The binder covers a patch on an HPA2-like acetyltransferase from Simiduia, where one face of a helix presents aromatic and charged side chains beside a strand and a loop. The binder is a helical miniprotein of 75 residues.

Target sequence: MQSTTIASKPMTTSPSRPKVLNHRASRTAEQLYFLFQGAYRQEARLIGVGASAYFAPLQRDAAAIRLAPSRMVGVEQGGEVIAVAELIEPSSAQSYCLIQGLAVERNHQGKGLAKRVLGAVINTYHKKGVALRVKTAVANKPAQSLYSALKFRTVDREQAHGVDILVMEYQAD

Starting binder: GEPTAEEIIERALRSSRLVSRYSSALRRQLIRIIKLLNQGRVARGKREYRAWRKAARRAVRGKPEDAAKLEDDMR

Here is the predicted structure of the unmutated complex.
Amino acid sequence: MQSTTIASKPMTTSPSRPKVLNHRASRTAEQLYFLFQGAYRQEARLIGVGASAYFAPLQRDAAAIRLAPSRMVGVEQGGEVIAVAELIEPSSAQSYCLIQGLAVERNHQGKGLAKRVLGAVINTYHKKGVALRVKTAVANKPAQSLYSALKFRTVDREQAHGVDILVMEYQAD
Amino acid sequence: GEPTAEEIIERALRSSRLVSRYSSALRRQLIRIIKLLNQGRVARGKREYRAWRKAARRAVRGKPEDAAKLEDDMR
């Protein structure tokens, strides 16, 4: 077994700056798995009816996360990923960057980490002249408030599996 | 009483960071448990969760704060 119990004692560390994570690494993908599962379940509680059907096709094990063609921008503390945004980069079929997921570790919520990760993403794509989009359930008022505070504006509405979805966009300029 | 599949998933999510400090195998077992439960394989998921609980308790026994935290996460 390559596993070592090093952190039996608490370590005092600051959260990292937001950075691109190597989600191809097994350890990182496993940490991302738990972050995404937590975020899905929190949003599912806000959605209520229809949530299980909405999230079923989004389930990924750690192996699938390792293979995702997305970019993961996140924050680490003490060797653990504690916040992440998953990005689908622009392509010939999609001129904007899509924020596909946003998750903060349960015990690190309420500390501005989501805003810090999103701020770094906004800065990166603003410099590139690339708009950002995010989708969130209408029932997810906390997420809507966060995105509105960061100057995202609603540009469309969708429905998936009976769940009403807002599409919000941060303009490049 | 005996926890439901949903309760096991919630406990696994709460416990995952603590146990990862002790063993990557404990962390990977939680991933398998959640996957089994999400697939509807409830009996197998519960069996693996019971084995996991025993192993996790053993792993944290030498540090009382972590043992207490684990028990709290599993409630």
């Amino acid at each position: 077994m390559q596993s070592t119990t090093i952190a039996s004692k608490p370590m005092t560390t600051s959260p990292s700056r937001p950075k691109v994570l190597n989600h191809r690494a097994s350890r990182t993908a496993e940490q991302l798995y738990f972050l995404f599962q937590g975020a899905y379940r929190q949003e599912a509680r806000l959605i209520g009816v229809g949530a299980s059907a909405y999230f079923a096709p989004l389930q990924r094990d750690a192996a699938a996360i390792r293979l995702a063609p997305s970019r993961m921008v996140g924050v680490e503390q003490g060797g653990e990923v504690i916040a992440v945004a998953e990005l689908i980069e622009p392509s010939s079929a999609q001129s904007y960057c899509l924020i596909q997921g946003l998750a903060v570790e349960r015990n690190h919520q309420g500390k501005g980490l989501a805003k810090r990760v999103l701020g770094a993403v906004i800065n990166t794509y603003h410099k590139k002249g690339v708009a950002l989009r995010v989708k969130t359930a209408v029932a997810n008022k906390p997420a809507q408030s966060l995105y509105s505070a960061l100057k995202f504006r609603t540009v469309d509405r969708e429905q998936a599996h009976g769940v009403d979805i807002l599409v919000m966009e941060y303009q490049a300029d | 009483g005996e926890p439901t599949a949903e309760e096991i998933i919630e406990r696994a999510l709460r416990s995952s960071r603590l146990v990862s400090r002790y063993s990557s195998a404990l962390r990977r077992q939680l991933i398998r448990i959640i996957k089994l439960l999400n697939q509807g394989r409830v009996a197998r998921g519960k069996r693996e969760y019971r084995a996991w609980r025993k192993a996790a308790r053993r792993a944290v026994r030498g540090k009382p704060e972590d043992a207490a935290k684990l028990e709290d996460d599993m409630r």

The binder's first two helices meet the target around its Tyr33 and Phe34. Each candidate makes one replacement in the running best, which is carried forward only if it improves predicted binding. All structures and effects here are computed, and none has been confirmed by experiment.

## Candidate 1: position 31

When isoleucine 31 to valine is introduced into the starting design, predicted binding is greatly weakened. The binder's Ile31, in its second helix, rests against the target's Glu30, Tyr33 and Phe34. Valine is one carbon shorter and may not fill that space, though the variant yields no reliable pose to check.

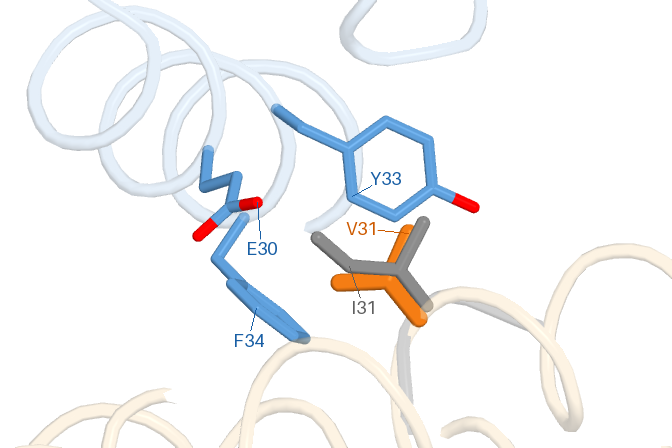
Isoleucine 31 to valine, overlaid on the earlier pose near the target's Glu30, Tyr33 and Phe34, with the old side chain gray, the new one orange and target residues blue. Only one of the repeated predictions is pictured each time, with dashes for its possible hydrogen bonds; some don't hold up in repeat predictions, and the text doesn't count them.

## Candidate 2: position 35

In terms of predicted binding, lysine 35 to arginine is a long step backward. Either side chain reaches from the second helix to form a salt bridge with the target's Asp61. Elsewhere, the binder's Arg17 loses its hydrogen bond to the target's His108, but the contacts hardly explain so large a drop.

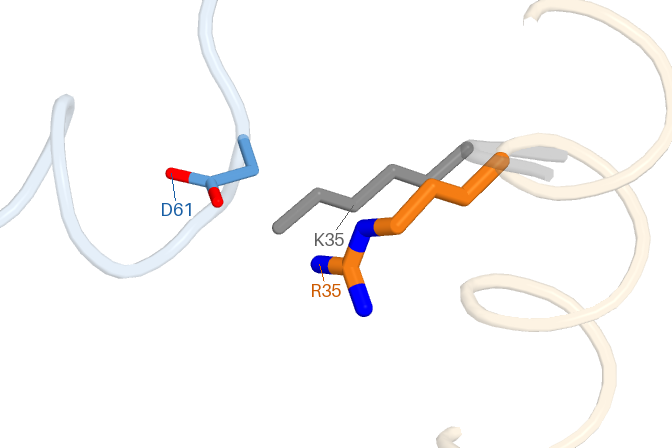
Lysine 35 to arginine, with the target's Asp61.

## Candidate 3: position 30

The leucine 30 to aspartate variant is predicted to fall far short of the running best. The binder's Leu30 lies against the target's Phe34, and with aspartate the model finds no dependable pose. A short, charged side chain probably makes a poor cover for an aromatic ring.

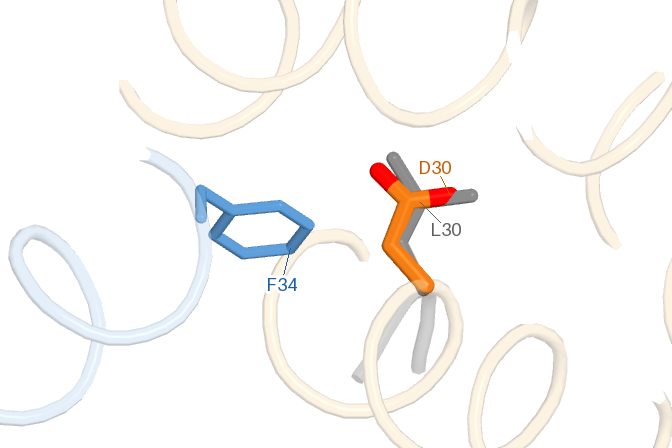
Leucine 30 to aspartate, with the target's Phe34.

## Candidate 4: position 63

Introducing lysine 63 to tyrosine sharply weakens modelled binding. Lys63 sits in a binder loop and makes no lasting contact with the target. The variant's placement is uncertain, and there is no lost interaction at this position to account for the result.

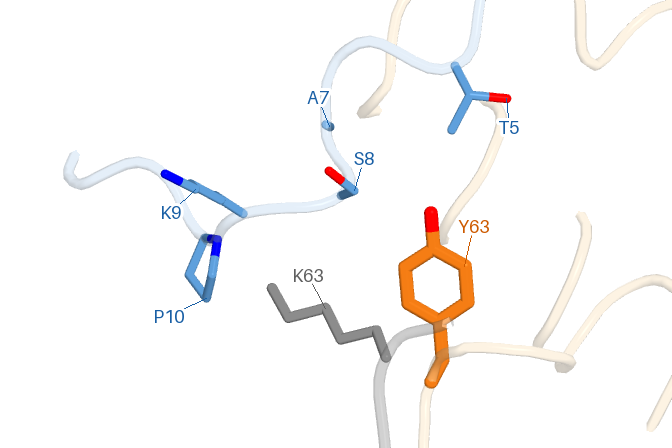
Lysine 63 to tyrosine, overlaid on the earlier pose near the target's Thr5, Ala7, Ser8, Lys9 and Pro10.

## Candidate 5: position 63

For predicted binding, lysine 63 to glutamate is neither a gain nor a loss. Like lysine, glutamate has no steady partner on the target. Since the loop accepts either charge, the trouble with tyrosine is unlikely to be the missing positive charge. The starting design remains the running best.

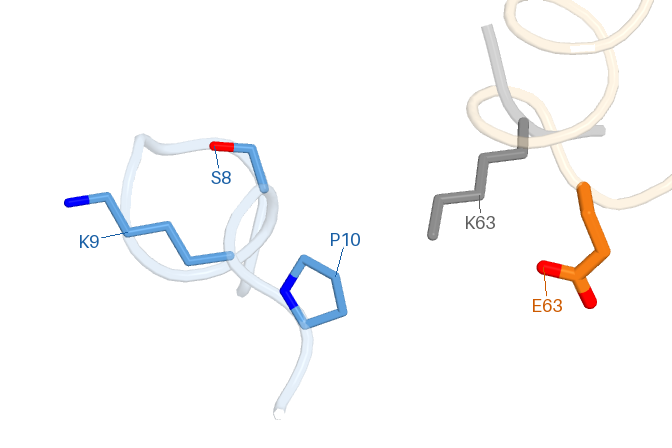
Lysine 63 to glutamate, with the target's Ser8, Lys9 and Pro10.

## Candidate 6: position 17

The arginine 17 to glutamine variant is predicted to outperform the running best by a wide margin, and takes its place. Arg17, in the binder's first helix, lies against the target's Glu80 and Glu105 and hydrogen bonds to its His108. Glutamine stays against both glutamates but bonds instead to the backbone of the target's Val81.

In the second helix, the binder's Arg28 gains a salt bridge to the target's Glu30, and its Ile34 now touches the target's Gln37. A positive charge looks natural beside acidic residues, yet a shorter amide that meets the strand's backbone seems to seat the binder better.

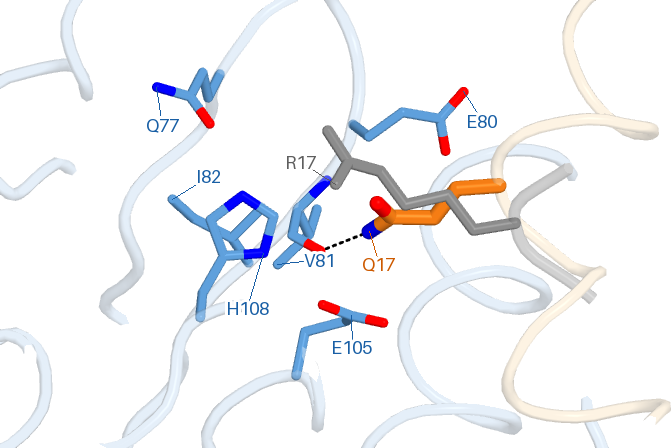
Arginine 17 to glutamine, with target residues including Glu80, Val81, Glu105 and His108.

## Candidate 7: position 27

When arginine 27 to glutamate enters the running best, predicted binding drops steeply. The binder's Arg27, in the second helix, touches the target's Phe34 and forms a salt bridge with its Glu30, despite lying near the target's own Arg27. Glutamate keeps the Phe34 contact but puts negative charge beside Glu30, and the binder's Gln17 loses its bond to Val81. Trading attraction for repulsion is the likely cost.

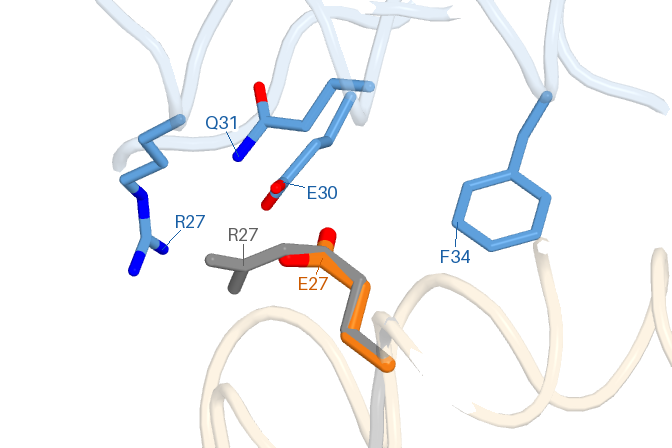
Arginine 27 to glutamate, with the target's Arg27, Glu30, Gln31 and Phe34.

## Candidate 8: position 44

In terms of predicted binding, arginine 44 to glutamate is an improvement, and it becomes the running best. Neither side chain, on the binder's third helix, holds a contact with the target. The binder's Leu13 does gain a contact with the target's Gly38. Any benefit is presumably indirect, perhaps from easing the binder's abundant positive charge.

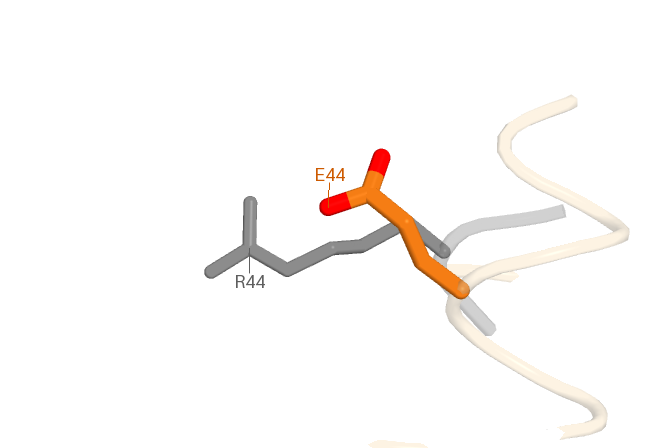
Arginine 44 to glutamate, with no target residue near enough to draw.

## Candidate 9: position 28

The arginine 28 to tyrosine variant badly underperforms the running best in the prediction. Arg28, in the binder's second helix, leans on the target's Glu30 and forms a salt bridge with it. Tyrosine still touches Glu30 and offers a hydrogen bond, but a neutral hydroxyl appears to be a poor substitute for the charge pair.

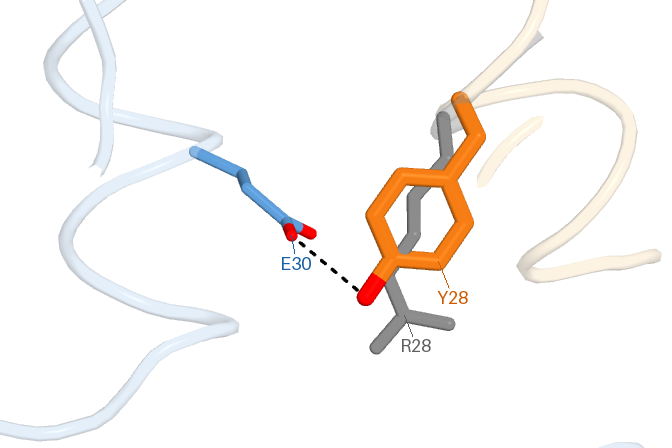
Arginine 28 to tyrosine, with the target's Glu30.

## Candidate 10: position 16

With serine 16 to aspartate, modelled binding is essentially unchanged. Both residues touch the target's Phe34 from the first helix, but aspartate brings negative charge near the target's Glu80 and Glu105. The binder's Arg27 leaves Glu30 for a salt bridge with Glu80, to which the binder's Ser20 also gains a hydrogen bond. These changes may cancel out, and serine stays.

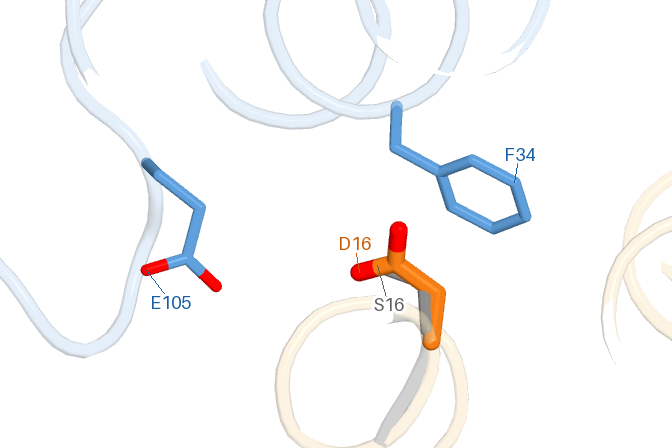
Serine 16 to aspartate, with the target's Phe34 and Glu105.

## Candidate 11: position 31

Isoleucine 31 to methionine is neither an advance nor a setback for predicted binding, so isoleucine is kept. Methionine covers the same target residues, Glu30, Tyr33 and Phe34. Taken with valine, this suggests that the site needs enough hydrophobic reach and cares less about exact shape.

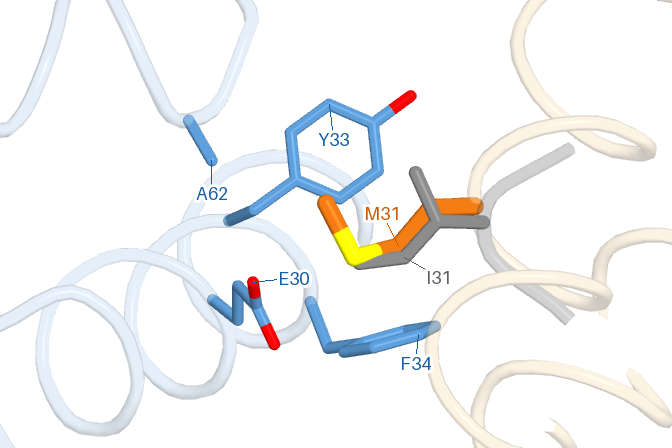
Isoleucine 31 to methionine, with the target's Glu30, Tyr33, Phe34 and Ala62.

## Candidate 12: position 10

The glutamate 10 to leucine variant is predicted to bind less well than the running best. Glu10, in the binder's first helix, pairs with the target's Arg45 in the starting design and by now forms its salt bridge with Arg106. Leucine only grazes these arginines, and the binder's Leu13 slips off Gly38. The binder's Arg14 gains a contact with Arg106, apparently too little to replace the charge pair.

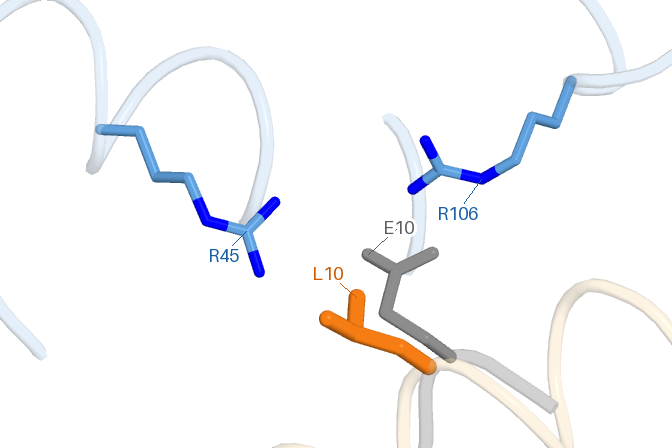
Glutamate 10 to leucine, with the target's Arg45 and Arg106.

## Candidate 13: position 13

Introducing leucine 13 to tyrosine greatly weakens predicted binding. Leu13, in the first helix, fits against the target's Phe34 and Gly38, where the lack of a side chain allows a close approach. Tyrosine touches Phe34, Gln37 and Arg41 instead, and the binder shifts. Its Ile34 comes away from the target's Tyr33 and Gln37, and its Asn38 loses a hydrogen bond to Gln37. The ring is probably too bulky here.

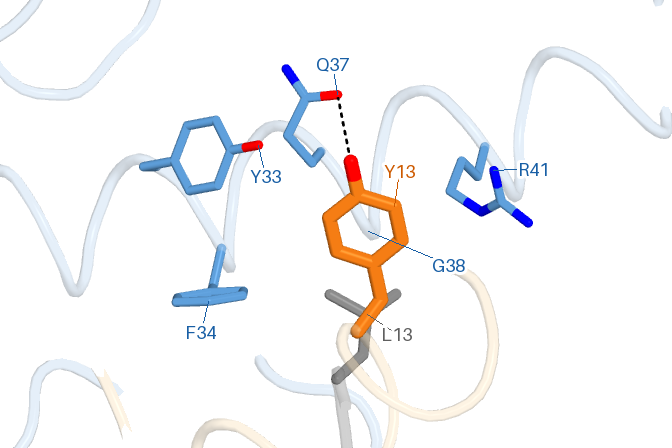
Leucine 13 to tyrosine, with the target's Tyr33, Phe34, Gln37, Gly38 and Arg41.

## Candidate 14: position 10

For modelled binding, glutamate 10 to tyrosine is a step backward. Tyrosine lies against the target's Arg106 but cannot form glutamate's salt bridge, and the binder's Leu13 again loses Gly38. Both neutral replacements fall short, which points to negative charge as the useful feature.

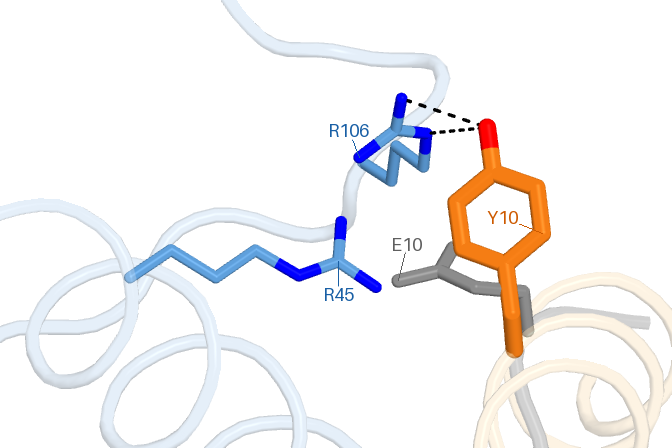
Glutamate 10 to tyrosine, with the target's Arg45 and Arg106.

## Candidate 15: position 6

The glutamate 6 to glutamine variant trails the running best in predicted binding. Near the start of the binder's first helix, a salt bridge to the target's Arg41 becomes a hydrogen bond. The binder's Glu10 picks up a bridge to Arg41, but its Asn38 loses a hydrogen bond to that arginine and its Leu13 leaves Gly38. Since the side chain's shape barely changes, charge is the likely difference.

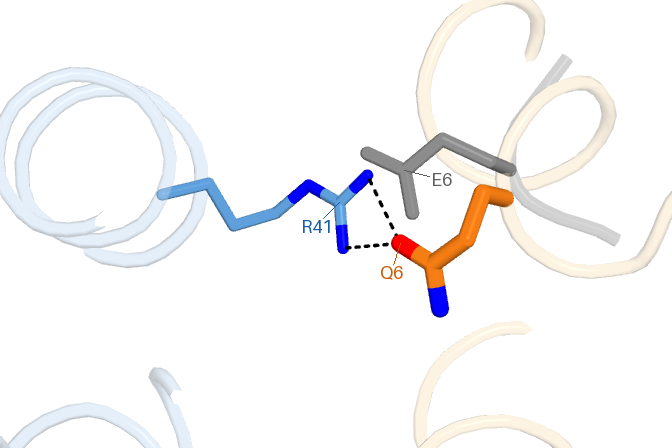
Glutamate 6 to glutamine, with the target's Arg41.

## Candidate 16: position 13

When leucine 13 to arginine is introduced, predicted binding is much weaker. Arginine gives up leucine's contact with the target's Phe34 and lies along Gln37, Gly38 and Arg41, bringing positive charges together. The binder's Arg14 also loses a backbone hydrogen bond with the target's Asn107. As with tyrosine, a larger, more polar residue seems ill suited to this spot.

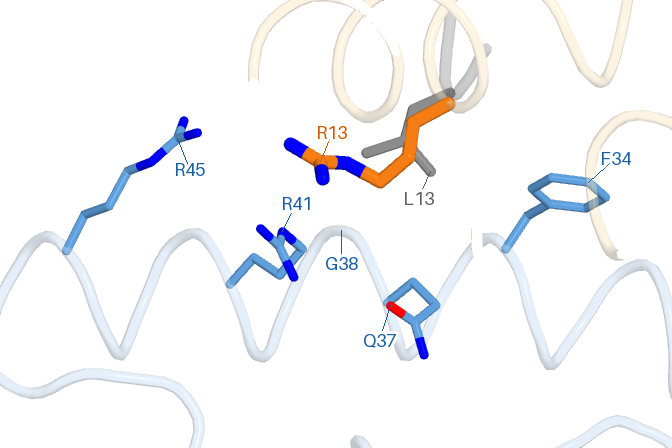
Leucine 13 to arginine, with the target's Phe34, Gln37, Gly38, Arg41 and Arg45.

## Candidate 17: position 12

In terms of predicted binding, alanine 12 to asparagine is a major setback. The binder's Ala12 just brushes the target's Phe34, whereas asparagine makes no steady contact, and the neighbouring Leu13 loses Gly38. These small changes do not fully explain the drop. Asparagine is less suited to helices than alanine and may unsettle the first helix.

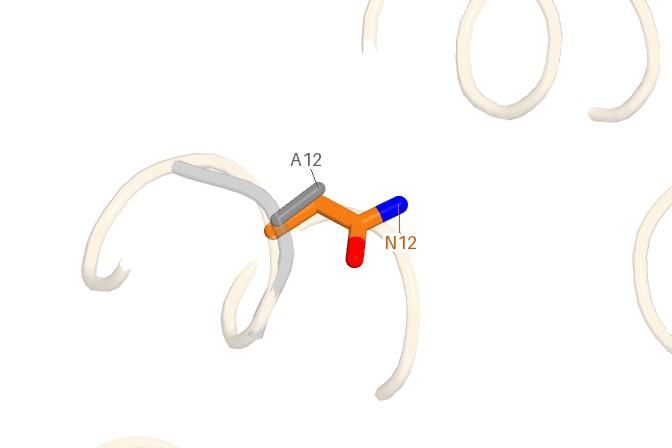
Alanine 12 to asparagine, with no target residue near enough to draw.

## What this target wants

The best design overall is candidate 8, which carries arginine 17 to glutamine and arginine 44 to glutamate. It is predicted to bind far better than the start, with a confidently modelled interface.

Final binder: GEPTAEEIIERALRSSQLVSRYSSALRRQLIRIIKLLNQGRVAEGKREYRAWRKAARRAVRGKPEDAAKLEDDMR

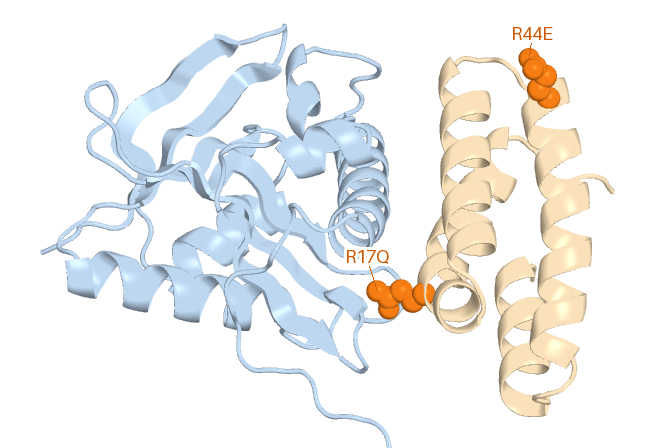
The final complex, with the target pale blue, the binder pale orange and the side chains that differ from the start as orange spheres.

The predictions favor a hydrophobic centre over the target's Tyr33 and Phe34, supplied by the binder's Leu13, Leu30, Ile31 and Ile34. Position 31 accepts isoleucine or methionine, while position 13 does best with leucine, close to the target's Gly38.

Around that centre, they favor binder glutamates at 6 and 10 facing the target's Arg41 and Arg106, and binder arginines at 27 and 28 facing its Glu30. Glutamine at 17 supplies a hydrogen bond to the backbone of the target's Val81. For less clear reasons, they also prefer alanine at 12, lysine at 35 and glutamate at 44.

The changes the predictions disfavor are shortening the side chain at 31, enlarging it at 13, putting charge at 13 or 30, neutralizing or reversing the charge pairs at 6, 10, 27 and 28, and placing tyrosine in the loop at 63.